Student: How does a binder grip a site where small nonpolar side chains lie among acidic, basic and polar ones? The target is a pyridoxamine 5'-phosphate oxidase family protein from Actinomadura, and the binder is a nanobody, numbered sequentially rather than by an antibody scheme.

Target: MNDETGTRNLSRAECMALLNSETIGRVVFTDQALPAVTPVRFTVDGGDLVVRAPAAERLGAAVRGTVVAFQADRFGTAGLTGWTITVVGHARAVRSPGERVRVALGPSAPGTEYFRISCERFSGHRVDDAAAV

Starting nanobody: QVQLQESGGGLVQPGGSLRLSCAASGRTFGVIGMSWFRQAPGKEREFVAVATWKNGNTFYADSVQGRFTVSRDDAKNTVYLQMNSLKPEDTAVYYCAILIRTPSGDDPRYWGQGTQVTVSS

Here is the predicted structure of the unmutated complex.
């Protein structure tokens, strides 16, 4: 369909499957009327994303109940092929993540904050060299 | 480097069932997931279902949720698609695809040849 760009749109399910293979992404949010980006460890849980950030980041104060974006990607070493996925949704604090989520996110320091992002909108695509299809 | 062998397609009446299988051979290390797509005449290829390798999560297109089940054989890089309650709109060529993590890090996807599924009374 859109072979001229080397780009393929990813369905919601394909986005979730690719995110399931990753552990690091970034949250994009508004902090005092300015855009901010914070790297986070994350996992897919029940169709949502659960993210973990150090308390020293201003993420918790900035994102309670607000709309955020989450982004993850993977590109090959030449940077020409790969994929990128953006999720938009509401972020809510998680007081006590379940055992599966805690195991998936790994050990954490005291004061670590967890947030659940509802996956309300997906935007994802593959960037493919035409010869690689 | 990787070959996909699909099987199990055929003709079935509405309400019937079919089970497709797809086995990967060749370079099968690093599998992220194996998926099914389909292409009906005159339409674009569309995603159907995926079984992921890391933790066994499965994901489905809305049009098949609850009717189709994807499963995998962990030892053999093989995925199955159990199709129940088939409808005429499920008629399509069904393609297997495999997503592999390579040292280059770009997660290439490889395709099978397809198997025809026809649902008609």
């Amino acid at each position: 369909m859109n072979d001229e760009t080397g780009t393929r749109n990813l369905s919601r399910a394909e986005c979730m499957a690719l995110l399931n293979s990753e552990t690091i992404g970034r949250v994009v949010f508004t902090d005092q009327a300015l855009p901010a980006v914070t790297p986070v460890r994350f996992t897919v849980d029940g169709g949502d994303l659960v993210v973990r950030a150090p308390a020293a980041e201003r993420l918790g104060a900035a994102v309670r109940g607000t709309v955020v974006a989450f982004q993850a990607d993977r590109f090959g070493t030449a940077g020409l092929t790969g994929w990128t996925i953006t999720v938009v949704g509401h972020a809510r604090a998680v007081r006590s993540p379940g055992e599966r989520v805690r195991v998936a996110l790994g050990p954490s320091a005291p004061g670590t904050e967890y947030f659940r992002i509802s996956c309300e909108r997906f935007s994802g695509h593959r960037v493919d060299d035409a010869a690689a299809v | 480097q990787v070959q996909l062998q699909e099987s199990g397609g055929g003709l079935v009446q509405p309400g019937g069932s079919l089970r497709l299988s797809c086995a990967a051979s060749g370079r099968t290390f690093g599998v992220i997931g194996m998926s099914w797509f389909r292409q009906a005449p005159g339409k674009e290829r569309e995603f159907v279902a995926v079984a992921t390798w890391k933790n066994g999560n499965t994901f489905y297109a809305d049009s098949v949720q609850g009717r189709f089940t994807v499963s995998r054989d962990d030892a053999k890089n093989t995925v199955y698609l159990q199709m129940n309650s088939l409808k005429p709109e499920d008629t399509a060529v069904y393609y297997c695809a495999i997503l592999i993590r390579t040292p280059s890090g770009d997660d290439p996807r490889y395709w099978g040849q397809g198997t025809q599924v026809t649902v008609s009374s």

Tutor: It has to cover the nonpolar surface while finding partners for the polar groups it buries. All structures and outcomes here come from computer prediction, and real binding may differ.

Student: Does R101D, in the binder's CDR3, bind more or less avidly than the starting design, our incumbent?

Tutor: Far less avidly, by prediction. R101 hydrogen-bonds to target S21, forms a salt bridge with E22 and rests against R74 despite their shared charge. The mutant has no reliable placement, but a short acid would plausibly lose that reach and repel E22.

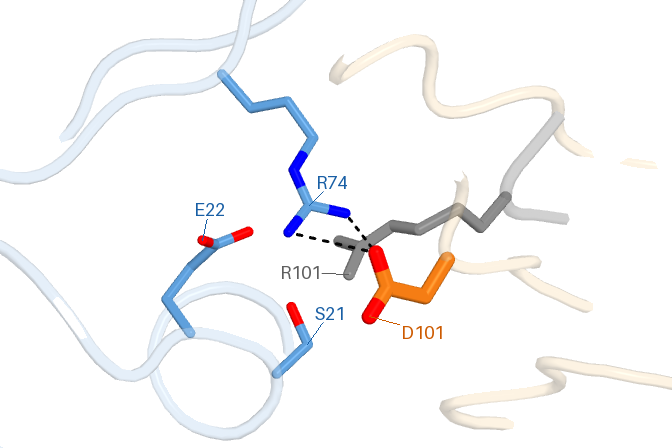
R101D beside target S21, E22 and R74, with the old side chain gray, the new one orange and target residues blue. Throughout, dashed lines are the polar contacts of just the one model drawn; the text counts only contacts that most of the models share.

Student: How does I32V, in CDR1, alter the interaction?

Tutor: The predicted interaction is diminished. I32 only grazes target S21, yet with valine, one carbon smaller, the complex becomes uncertain. So faint a contact does not explain the loss.

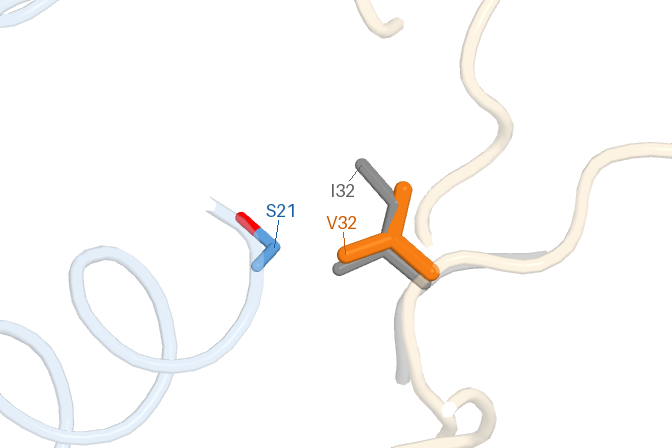
I32V beside target S21.

Student: Is complex formation favored or disfavored by N57I, in CDR2?

Tutor: Disfavored in the model. N57 hydrogen-bonds to N20 on the target's helix. Isoleucine's side chain cannot do that, which may be why the mutant finds no dependable fit.

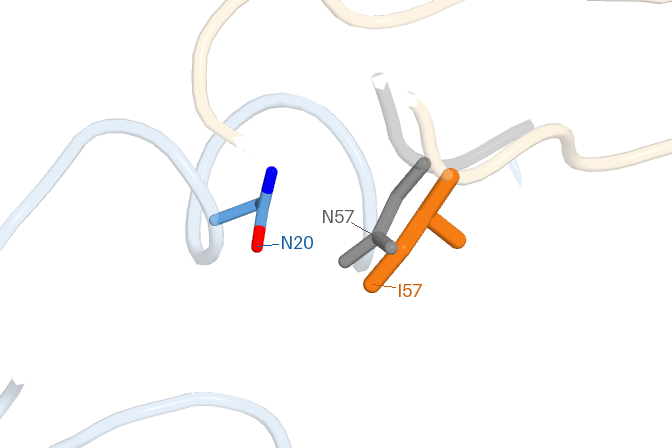
N57I beside target N20.

Student: Does L99I, in CDR3, cost us any binding?

Tutor: Yes, predicted binding drops. L99 lies against target L18. Isoleucine branches closer to the backbone and may fit less well, though the mutant's structure is too uncertain to tell.

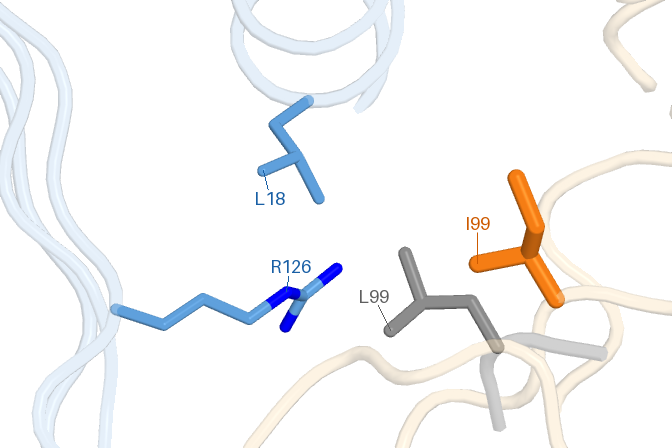
L99I with target L18 and R126.

Student: Should D106S, also in CDR3, bind worse than the incumbent?

Tutor: Yes, it is expected to bind worse. D106 sits against target loop residues G76 and T81 and hydrogen-bonds to T81. Shorter, neutral serine may not hold that arrangement, but no trustworthy complex emerges to check this.

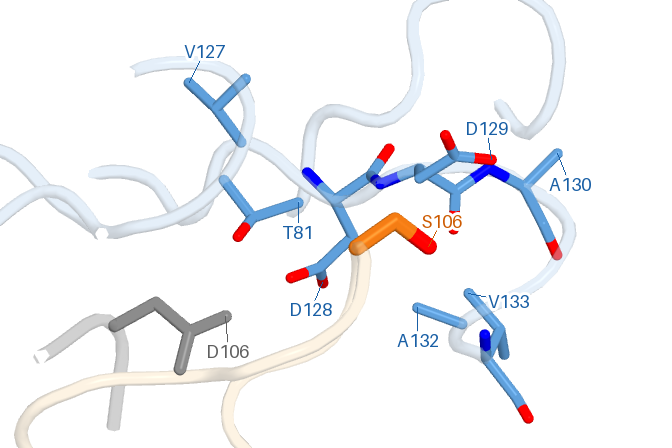
D106S laid onto the earlier design's pose, with target T81, V127, D128 and D129.

Student: Does T52H+N57R+R101K, spanning CDR2 and CDR3, bind more or less avidly?

Tutor: Far less avidly, the model suggests. Binder T52 touches target A17 and, like N57, hydrogen-bonds to N20, while R101 engages S21 and E22. Bulkier CDR2 residues could crowd the helix, and lysine offers fewer hydrogen bonds than arginine. With three swaps and no settled structure, none can be singled out.

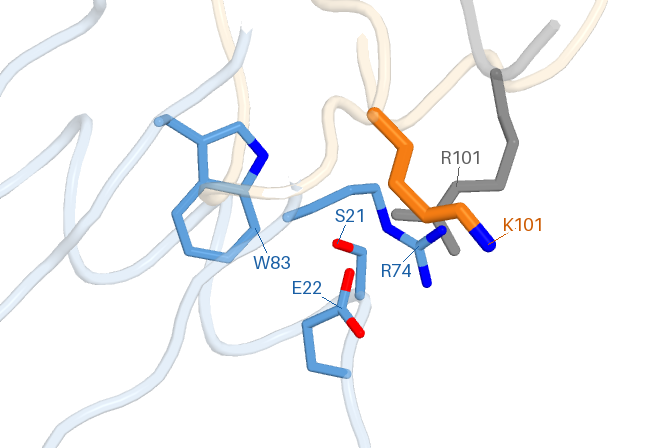
R101K, with the mutant laid onto the earlier design's pose, beside target S21, E22, R74 and W83.

Student: How does R109E, in CDR3, alter the interaction?

Tutor: The predicted interaction is enhanced, and this mutant becomes the incumbent. R109 pairs with target E14 but lies against the similarly charged R126. E109 forms a salt bridge with target R8 instead, so the gain may come from keeping an ion pair while removing that repulsion. Binder T102 and G105 also gain backbone hydrogen bonds with target R74 and G76, while binder L99 and D106 stop packing against L18 and T81.

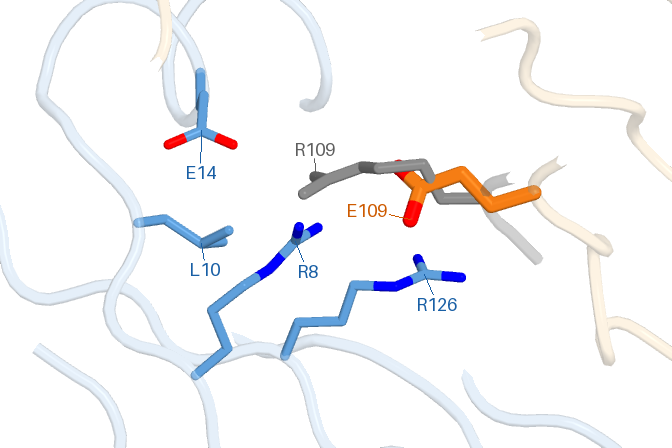
R109E among target R8, L10, E14 and R126.

Student: With R109E carried forward, is complex formation favored or disfavored by R101E?

Tutor: Strongly disfavored, as computed. R101 still engages target S21, E22 and R74 in the incumbent, whereas the mutant cannot be placed reliably. Glutamate is longer than aspartate, but presumably also sets a negative charge beside E22.

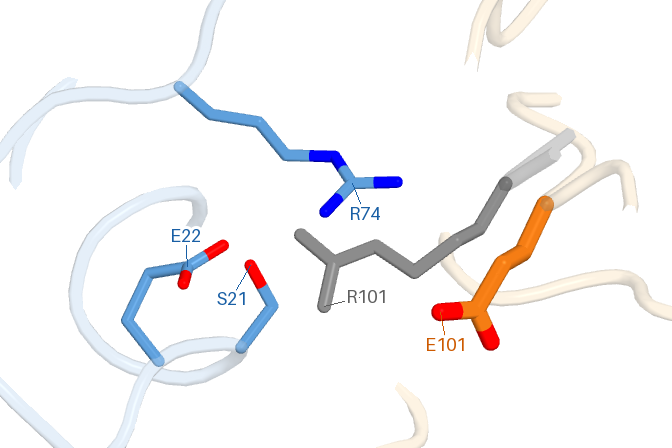
R101E laid onto the earlier design's pose, with target S21, E22 and R74.

Student: Does R101Y cost us any binding?

Tutor: Yes, a great deal of predicted binding is lost, and no clear binding mode remains. Tyrosine can pack and hydrogen-bond, but cannot replace the salt bridge to target E22. Repulsion alone therefore seems insufficient to explain this position; losing arginine's own contacts probably matters.

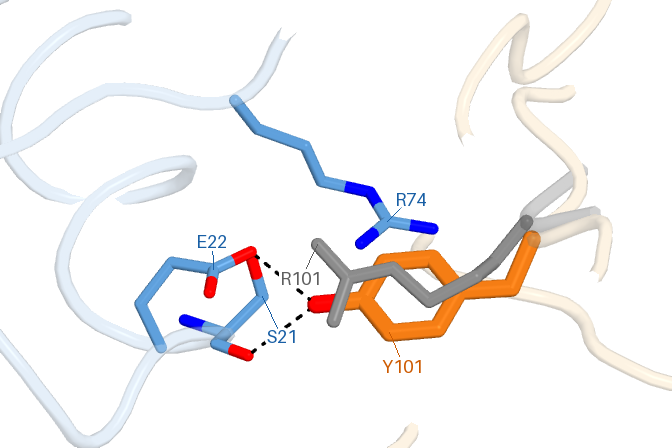
R101Y beside target S21, E22 and R74.

Student: Should P108Y, in CDR3, bind worse than the incumbent?

Tutor: No, it is predicted to bind better, and it joins R109E. P108 has no consistent target contact, and Y108 only brushes target E14 and R126. The loop's backbone hydrogen bonds rearrange: binder P103 takes over from S104 at target T77, S104 bonds to T81, and the T102 and G105 bonds disappear. Binder D106 also nears the like charge of target E22. Replacing rigid proline may help more by letting the loop resettle than by adding a ring.

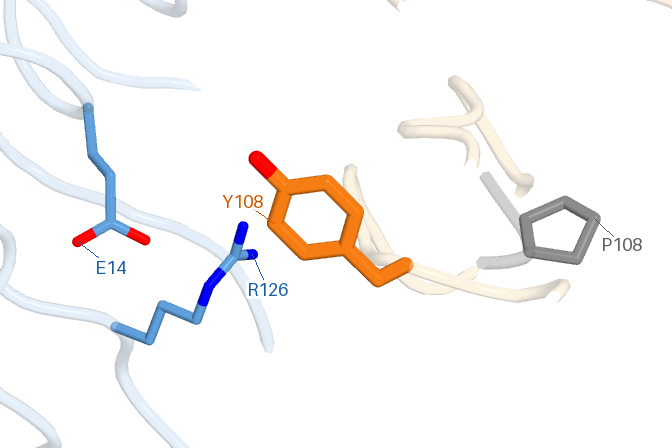
P108Y, with the old binder laid onto the new pose, beside target E14 and R126.

Student: Does F29S+G33N+D106G, spanning CDR1 and CDR3, bind more or less avidly?

Tutor: More avidly in the prediction, so all three swaps enter the incumbent. Position 29 makes no lasting target contact either way, and N33 lightly touches target A17 and L18. By now D106 forms a salt bridge with target R74 and hydrogen-bonds with W83 and R126, but lies near acidic E22. G106 gives these up and skims F75, G76 and T81.

The binder shifts, bringing its F37, V50 and K54 against target E14, A17 and S21, while losing contacts that include R101's hydrogen bond to S21. Better seating on the helix may explain the gain, but no swap is isolated. Given D106S, we cannot assume that removing the aspartate helps by itself.

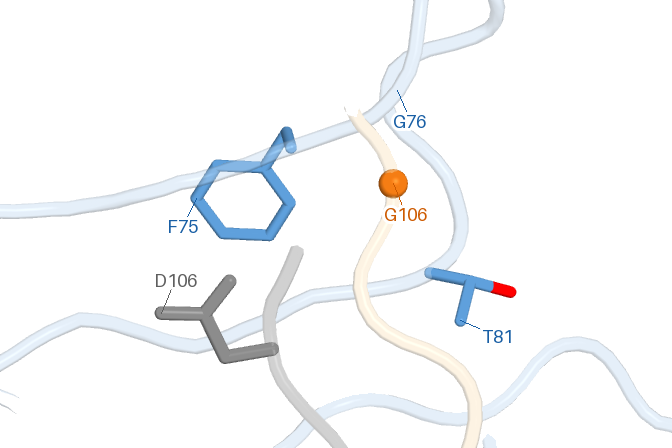
D106G, with the old binder laid onto the new pose, beside target F75, G76 and T81.

Student: How does F59P+R101L+G105V, in CDR2 and CDR3, alter the interaction?

Tutor: The modelled interaction is greatly diminished, leaving no convincing complex. F59 covers target A13, M16, A17 and N20, R101 pairs with E22, and G105 grazes R74 through G76. Proline removes a broad aromatic surface, leucine removes a charge, and valine restricts the backbone. Any of these could contribute.

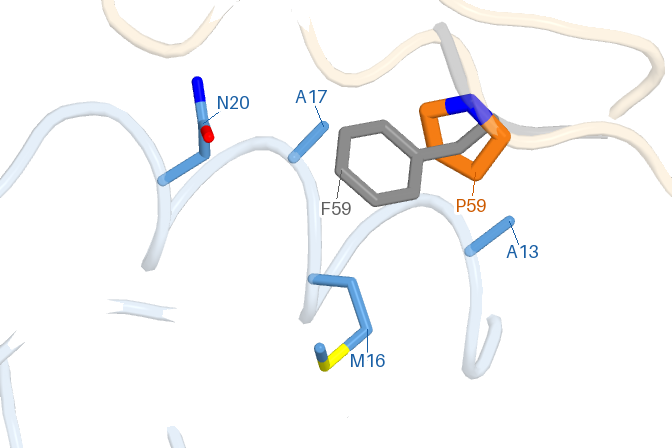
F59P, with the mutant laid onto the earlier design's pose, beside target A13, M16, A17 and N20.

Student: Is complex formation favored or disfavored by W53K+D107L+Y108L, in the same loops?

Tutor: Heavily disfavored, by prediction. Neither residue at 53 keeps steady contact with the target. D107 rests against target R74 and W83, hydrogen-bonds to W83 and has a backbone hydrogen bond with R126. L107 retains the R74 contact but trades the rest for a backbone bond with T81, while position 108 moves from target T81 to L80. Binder N55 also loses its bond to N20, and E109 its packing against R126. New hydrogen bonds from binder K54 and R101 apparently fail to compensate, though the blame cannot be divided among the swaps.

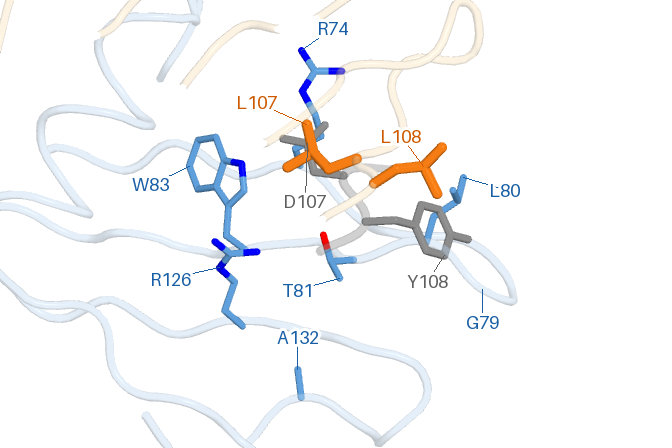
D107L+Y108L with target R74, L80, T81, W83 and R126.

Student: Does D107M alone cost us any binding?

Tutor: Yes, computed binding falls. Methionine nestles against target G82 and W83 but lacks aspartate's hydrogen bonds and its contact with R74, and binder Y108 leaves target T81. As with leucine, nonpolar packing seems a poor substitute for those bonds, even though it removes a like charge near target E22.

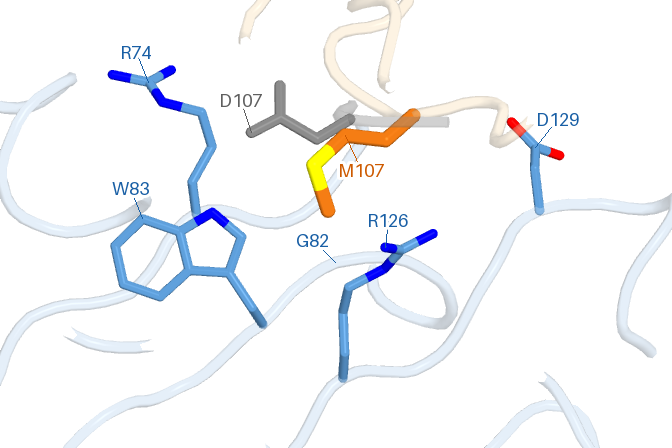
D107M with target R74, G82, W83, R126 and D129.

Student: Should T52G, in CDR2, bind worse than the incumbent?

Tutor: Yes, it is expected to bind worse. Threonine both touches target A17 and hydrogen-bonds to N20, and glycine does neither. Binder N55 gains a bond to N20's backbone, but K54 comes away from target S21. Threonine's compact mix of methyl and hydroxyl probably suits this spot.

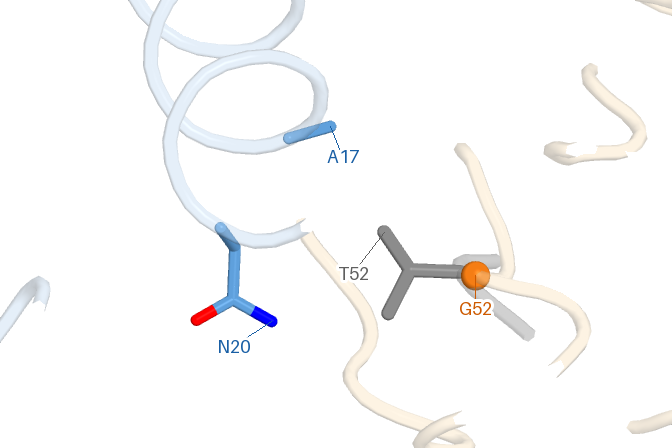
T52G beside target A17 and N20.

Student: Which design comes out best overall?

Tutor: The one carrying F29S+G33N+D106G+P108Y+R109E. It is predicted to bind far better than the start, with a confidently modelled interface.

Its sequence: QVQLQESGGGLVQPGGSLRLSCAASGRTSGVINMSWFRQAPGKEREFVAVATWKNGNTFYADSVQGRFTVSRDDAKNTVYLQMNSLKPEDTAVYYCAILIRTPSGGDYEYWGQGTQVTVSS

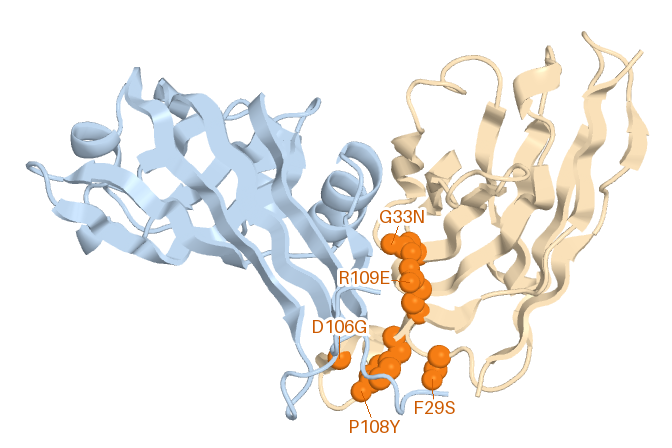
The whole final complex, with the target pale blue, the binder pale orange and side chains that differ from the start as orange spheres.

Student: What does this target want from a binder?

Tutor: The predictions favor aromatic and nonpolar cover, from binder F37, F47, V50 and F59, over the target helix around A13, E14, M16 and A17. Beside it, they favor small polar side chains, T52, N55 and N57, hydrogen-bonding to target N20. In CDR3, they favor arginine at 101 to pair with target E22, aspartate at 107 to bond with W83 and R126, and glutamate at 109, which finally bridges both R8 and R126 despite nearby E14 and D128. Tyrosine is preferred to proline at 108, while glycine at 106 is supported only alongside the CDR1 swaps.

They disfavor acids or tyrosine at 101, nonpolar replacements at 57 and 107, and removing the side chain at 52. Even conservative swaps at 32 and 99 cost predicted binding in the starting design, so a light contact does not mean a position is free to change.